# A nanobody interface on the putative mRNA interferase YoeB

The surface covered by this nanobody comprises an N-terminal strand and two helices of YoeB, a putative mRNA interferase from Bacteroidota. All structures and effects on binding described here come from computational prediction, not measurement.

Target sequence: MEIEFSDQALKDLKYWKKTRNLKTQRRISDLLIAITASPFEGVGNPEKLKHQLTGYWSRKITKEHRIVYLPMIEKNTIIVISLRFHYS

Starting nanobody: QVQLQESGGGLVQPGGSLRLSCAASGDGFDKMIVGWYRQAPGHQRELVAVKLTEVITVYTESVKGRFTISRDNARKMVYLQMNSLKPEDTAVYYCNARDFGGRDSGGGFDNYWGQGTQVTVSS

Folding the sequences together gives this model.
């Protein structure tokens, strides 16, 4: 499984790096590993999104933050869309 | 601009270990995201490990607990320690570095690849 990052996801990763919040960064690591292993099941309360975000999924980082991602199984790729805040 | 050169590949018995090295040259390496990818003949290239921050590291499930990515910014090196090697780990391994920045307009990010180093795990 390949993993790709949107421009927003790269900005969010830069944010997490600067905060030096080690606990949250380890959580993000565990979630990304779980997403690439099984995009639709596992830790972090996987949730299929609706309306304007149909096809996207989310995992819970913390109360305030989610990972939003797009599984492209036929292309063997997961696109990480964002790693901060709730989806808009 | 960054150039990458892998080394440390070779032939090893199942259960053995290898350490891959990737030497970077040029400016900006210390601010880049680094990773290792692999490609076996007839297969798509796959992620092995990517180090997104000092803490956020992603491994493909099949190598988690066996492989460890690390980096040394002072020496401009990326490493992949591979333990408990299996025949299915046989592939060409590529070092990768990409720009960590982000732009709202979807601006381009530099993405650099090495030439690859062959790892063969054979009984």
């Amino acid at each position: 499984m390949e993993i790709e990052f949107s421009d927003q996801a790269l900005k969010d990763l830069k944010y997490w790096k600067k905060t030096r919040n080690l606990k949250t960064q380890r959580r993000i690591s565990d979630l990304l590993i779980a997403i690439t292993a099984s995009p639709f099941e596992g830790v972090g309360n996987p949730e299929k999104l609706k309306h304007q975000l149909t096809g996207y999924w989310s995992r819970k980082i913390t109360k305030e933050h989610r990972i939003v991602y797009l599984p492209m199984i036929e292309k063997n790729t997961i696109i990480v869309i964002s790693l901060r805040f709730h989806y808009s | 601009q960054v150039q990458l050169q892998e080394s440390g590949g070779g032939l090893v018995q199942p259960g053995g270990s290898l350490r891959l090295s990737c030497a970077a040259s040029g400016d900006g390496f210390d601010k880049m995201i680094v990773g290792w990818y692999r490609q076996a003949p007839g297969h798509q290239r796959e992620l092995v490990a990517v180090k997104l921050t000092e803490v956020i590291t992603v491994y493909t499930e099949s190598v988690k607990g066996r492989f460890t990515i690390s980096r040394d910014n002072a020496r401009k090196m990326v490493y992949l320690q591979m333990n408990s090697l299996k025949p299915e780990d046989t592939a060409v391994y590529y070092c990768n570095a990409r720009d960590f920045g982000g732009r709202d307009s979807g601006g381009g990010f530099d993405n650099y690849w090495g030439q690859g180093t062959q790892v063969t795990v054979s009984s």

Residues are numbered sequentially along each chain, without an antibody numbering scheme. Every mutation is in the binder, and each candidate is made from and compared with the current lead, initially the starting nanobody.

## The helical face

The first candidate, Phe100→Met, replaces a CDR3 ring resting on the target's Leu13, Lys14 and Lys17. This change increases predicted affinity, and the candidate becomes the current lead. Methionine retains Leu13 and Lys14, and its flexible chain may fit the helix more comfortably.

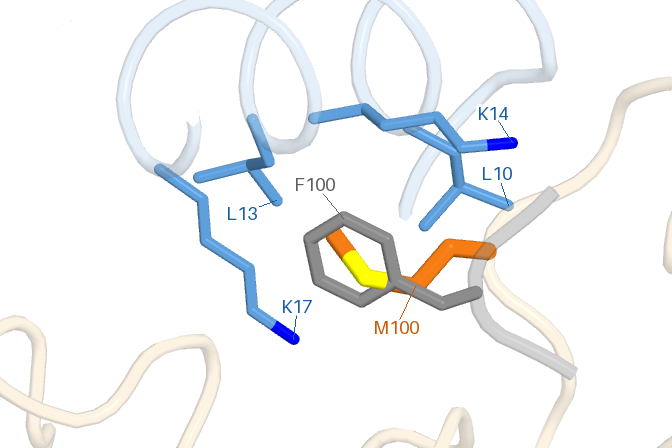
Phe100→Met beside target Leu10, Leu13, Lys14 and Lys17, with the old side chain gray, the new one orange and target residues blue. Each close-up shows one of several predicted models, with close polar atoms joined by dashes; the text goes by what most predictions agree on, which may be fewer bonds.

Thr53→Gly + Met100→Phe restores the ring and removes a CDR2 side chain that lies against target Lys17 and hydrogen-bonds to Gln25. Given this pair, the nanobody will likely bind far worse. No reliable pose emerges. Since the starting design accommodates Phe100, losing threonine is probably the larger cost.

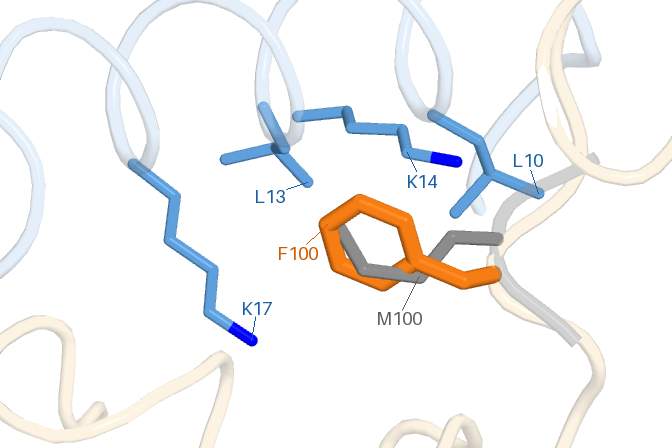
Met100→Phe near target Leu10, Leu13, Lys14 and Lys17.

In Ile33→Val + Gly101→Asn, the binder's isoleucine grazes target Leu10, while the glycine backbone hydrogen-bonds to Lys14. The prediction is much poorer binding. Val33 has no stable contact and Asn101 still bonds to Lys14, modest differences that do not explain the drop.

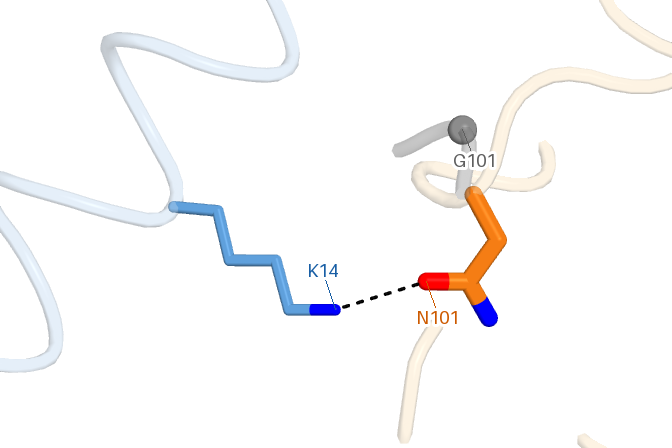
Gly101→Asn beside target Lys14.

Leu52→Met + Ile56→Asp alters CDR2, where leucine covers target Phe5 and Leu13, and isoleucine meets Gln25, Ile28 and Ser29. Modelled affinity falls steeply, and the placement becomes uncertain. Burying a carboxylate beside Ile28 is plausibly costly, although the mutations are not separated.

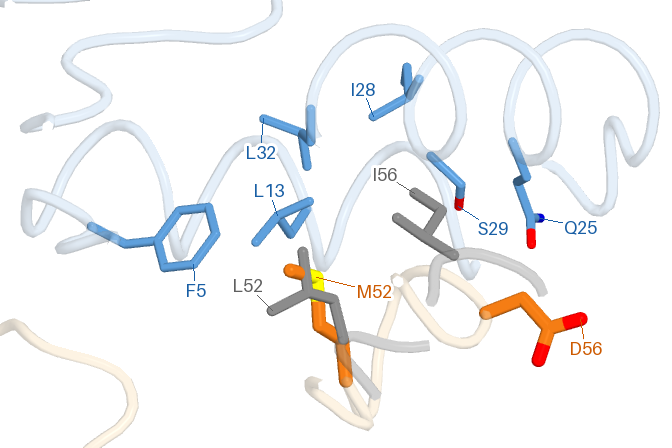
Leu52→Met + Ile56→Asp among target Phe5, Leu13, Gln25, Ile28, Ser29 and Leu32.

Ile56→Ser + Arg98→Met changes the same isoleucine and an arginine salt-bridged to target Glu4. The complex is expected to form far less readily, with no dependable pose. Sacrificing nonpolar bulk and a charge pair together could account for this.

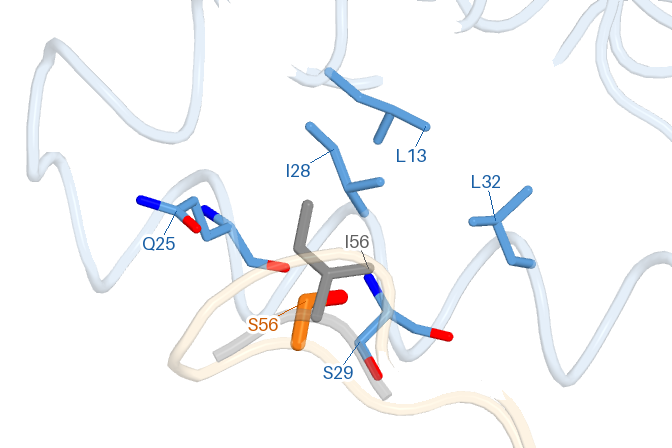
Ile56→Ser, overlaid on the earlier design's pose, near target Leu13, Gln25, Ile28, Ser29 and Leu32.

Val55→Lys + Gly101→Gln replaces a valine lying on target Gln25 and Arg26, and the glycine bonded to Lys14. The change sharply decreases predicted affinity and leaves the pose unresolved. Lysine may be repelled by Arg26, or the loop may need glycine's flexibility.

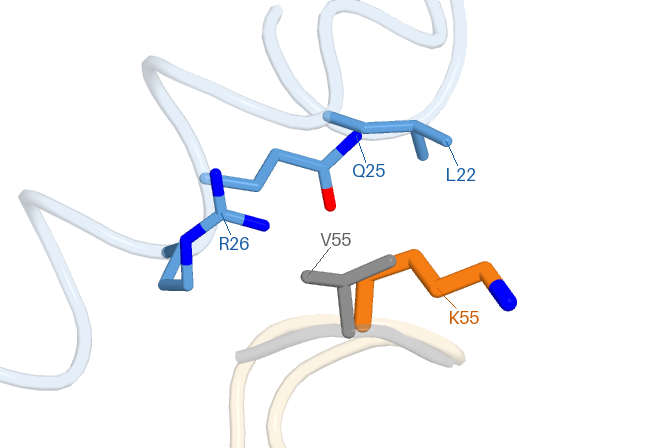
Val55→Lys near target Leu22, Gln25 and Arg26.

Thr53→Phe + Tyr59→Leu exchanges the threonine bonded to target Gln25 and a tyrosine that brushes the target's Ile33 and Thr36. This candidate will likely bind much worse. Phe53 reaches target Leu13, Trp16 and Ile28, but the hydrogen bond disappears, and binder Leu52, Val55 and Ile56 each lose packing. The ring may displace its neighbours.

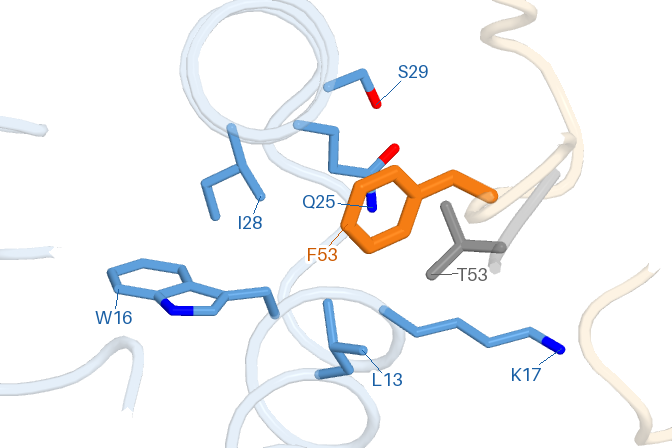
Thr53→Phe among target Leu13, Trp16, Lys17, Gln25, Ile28 and Ser29.

## The N-terminal strand and adjoining helices

Gly108→Leu adds a side chain at a CDR3 position with no persistent target contact. Predicted binding is about the same, so the current lead stands. The leucine also finds no partner, which probably explains the indifference.

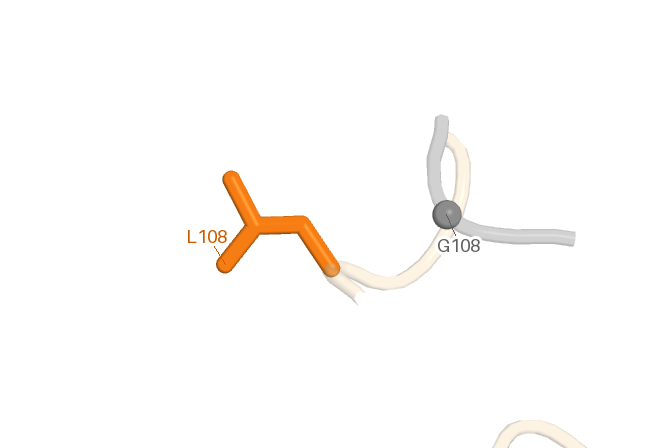
Gly108→Leu, with the old binder overlaid on the new pose and no target residue near enough to draw.

Thr57→Ile + Arg98→Lys involves a backbone hydrogen bond to target Ser29 and the salt bridge to Glu4, respectively. Computed affinity climbs steeply, making this the current lead. Both interactions survive, and Lys98 also bonds to the backbone of target Ile3. Binder Arg45 and Asn111 gain hydrogen bonds to Asn76 and Glu4, while Met100 shifts from Leu13 to Leu10. The shorter cation may let the strand sit closer, and isoleucine may stabilize the binder's own strand; neither can be credited alone.

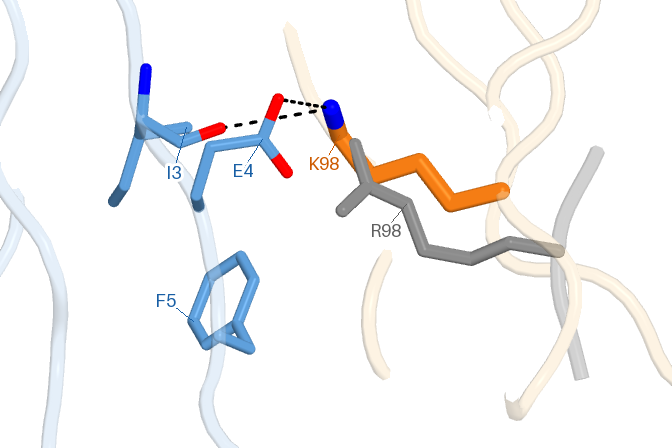
Arg98→Lys beside target Ile3, Glu4 and Phe5.

Val58→Phe enlarges a residue seated on the target's Leu32 and Ile33. The complex is predicted to form much less readily, and no convincing pose is found. This single mutation suggests that the site has too little room for a ring.

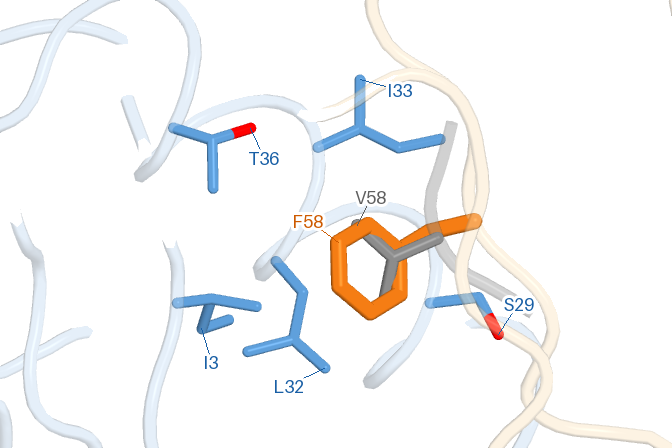
Val58→Phe near target Ile3, Ser29, Leu32, Ile33 and Thr36.

Gly108→Leu + Phe109→Ala revisits the contact-free glycine and trims a ring lying on target Phe5 and Leu10. The pair increases predicted affinity and becomes the current lead. Ala109 keeps Leu10 and forms a main-chain hydrogen bond with Phe5, Leu108 meets Ser6, and binder Ile33 and Lys98 settle against Phe5. Met100 trades Lys14 for Asp7. Because Leu108 alone was neutral earlier, removing the ring probably lets the loop approach the strand, perhaps with leucine's help.

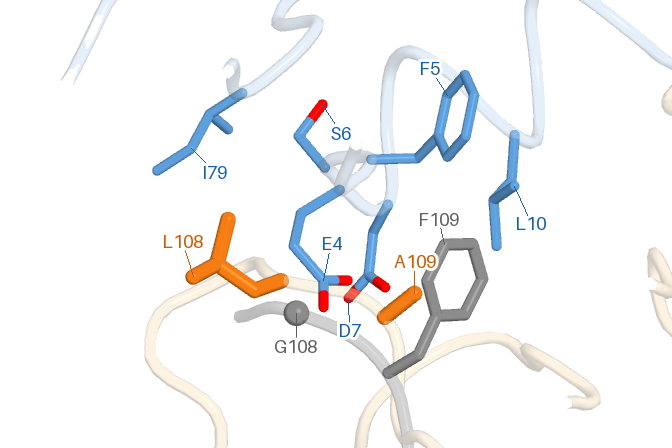
Gly108→Leu + Phe109→Ala along target Glu4, Phe5, Ser6, Asp7, Leu10 and Ile79.

## The hydrophobic patch and its rim

Leu52→Lys + Tyr59→Trp replaces the leucine covering target Phe5 and Leu13 and the tyrosine skimming the target's Ile33. With these mutations, the nanobody will likely bind far worse. Its position is uncertain; a charge buried in the nonpolar patch is a plausible cause, though tryptophan's bulk may contribute.

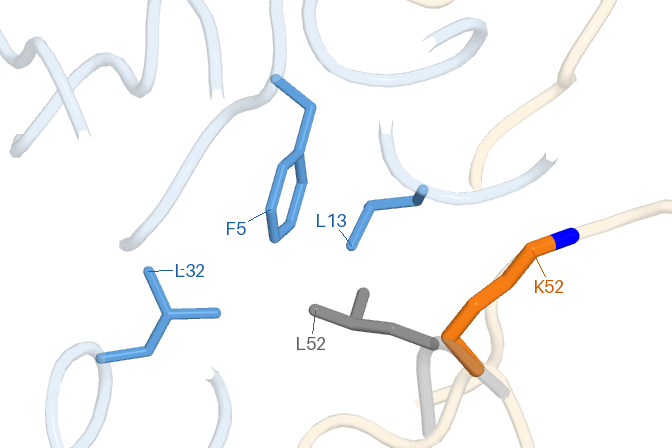
Leu52→Lys facing target Phe5, Leu13 and Leu32.

Ile56→Tyr + Tyr59→Leu changes that same tyrosine and the isoleucine on target Gln25, Ile28 and Ser29. The forecast is much weaker binding. Tyr56 reaches Leu13 and Trp16, but binder Thr53 loses its bond to Gln25 and Val55 leaves Arg26. A ring may again crowd CDR2, although Leu59, shared with the Phe53 candidate, could also be responsible.

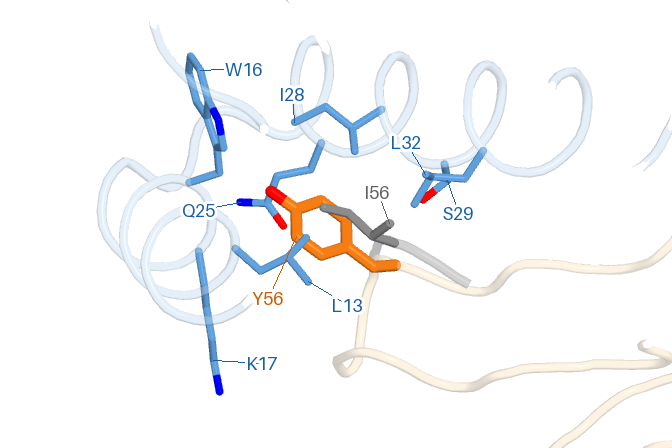
Ile56→Tyr among target Leu13, Trp16, Lys17, Gln25, Ile28, Ser29 and Leu32.

Lys31→Asn + Ile56→Met combines a CDR1 residue lacking stable contacts with the same isoleucine. Predicted affinity is roughly preserved, and the current lead remains. Met56 keeps isoleucine's partners and adds target Leu13, while binder Ile57 loses its bond to Ser29. A flexible nonpolar chain seems acceptable here, with gains offsetting losses.

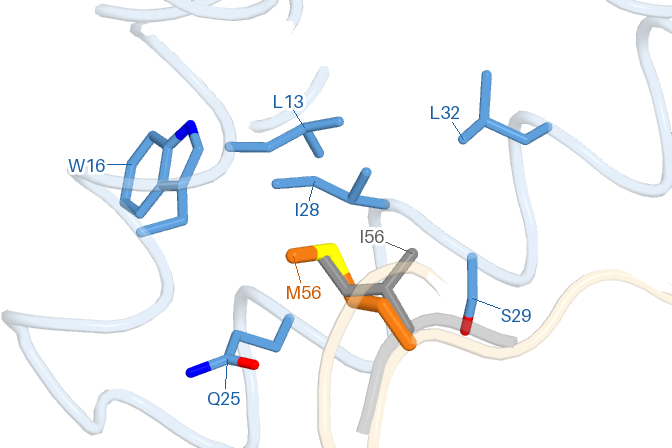
Ile56→Met near target Leu13, Trp16, Gln25, Ile28, Ser29 and Leu32.

Val55→His + Lys98→Ile replaces the valine on target Gln25 and Arg26 and the lysine engaging Ile3, Glu4 and Phe5. The complex is expected to form less readily. His55 exchanges Arg26 for Leu22 and a backbone bond to Ser29, while Ile98 retains only Phe5. Losing lysine's polar interactions is a likely, though unisolated, cause.

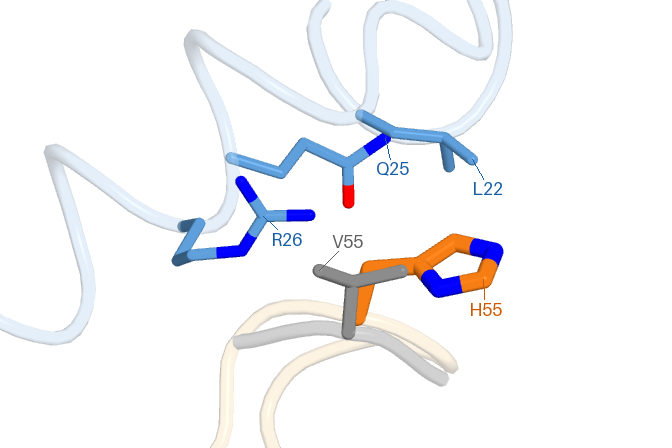
Val55→His beside target Leu22, Gln25 and Arg26.

Leu52→Met, now alone, alters the residue over target Phe5 and Leu13. It leaves predicted affinity essentially unchanged and is not adopted. Methionine keeps both contacts and adds Leu32, apparently serving as well as leucine. This points to Asp56 as the liability in the earlier pairing.

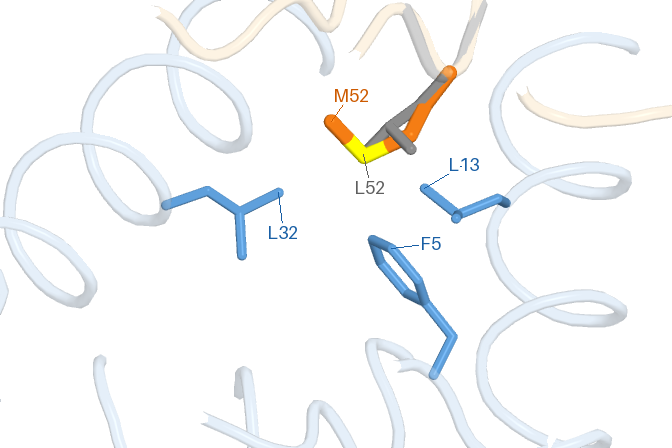
Leu52→Met against target Phe5, Leu13 and Leu32.

Met100→Glu + Asn111→Ser changes the methionine, now on target Asp7, Leu10 and Lys11, and the asparagine bonded to Glu4. This candidate will likely bind much like the current lead, which is retained. Glu100 forms a salt bridge with Lys14, but Ser111 hardly reaches Glu4 and binder Lys98 loses its bond to Ile3. These effects may cancel.

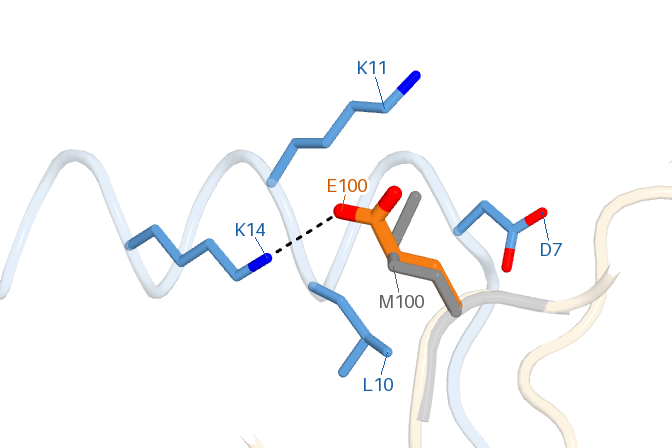
Met100→Glu near target Asp7, Leu10, Lys11 and Lys14.

## What the target asks of a binder

The best design carries Thr57→Ile + Arg98→Lys + Phe100→Met + Gly108→Leu + Phe109→Ala. It has a confidently modelled interface and is predicted to bind far better than the starting nanobody.

Final sequence: QVQLQESGGGLVQPGGSLRLSCAASGDGFDKMIVGWYRQAPGHQRELVAVKLTEVIIVYTESVKGRFTISRDNARKMVYLQMNSLKPEDTAVYYCNAKDMGGRDSGGLADNYWGQGTQVTVSS

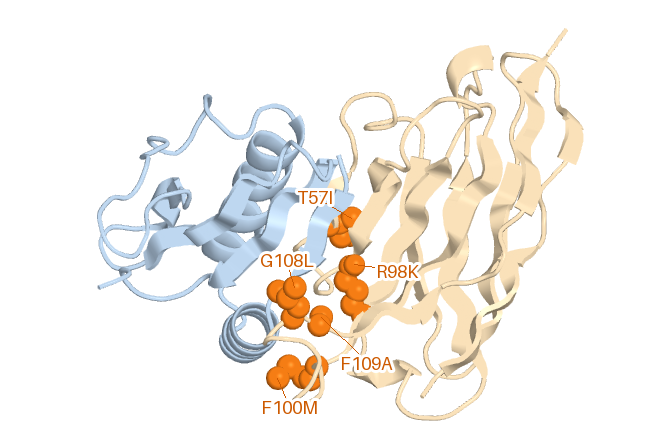
The final complex, with the target pale blue, the binder pale orange and side chains that differ from the start as orange spheres.

Along the target's N-terminal strand, the predictions favor close backbone pairing, supported by a small residue at binder position 109 alongside Leu108. They also favor lysine at 98 facing target Glu4, with framework Arg45 pairing with Glu2. Position 100 suits a flexible chain: methionine, or possibly glutamate reaching target Lys14.

On the helices, they favor moderately sized nonpolar residues: leucine or methionine at binder position 52 over target Phe5 and Leu13, isoleucine or methionine at 56 against Ile28, and valine at 58 on Leu32 and Ile33. Binder Thr53 and Ile57 supply hydrogen bonds to target Gln25 and Ser29, and Val55 and Gly101 are best retained.

The clearest thing to avoid is phenylalanine at binder position 58. Paired mutations also argue against rings at 53 or 56, charge at 52 or 56, serine at 56, glycine at 53 and an uncharged residue at 98. Reaching more of the target brings no predicted benefit when existing interactions are displaced.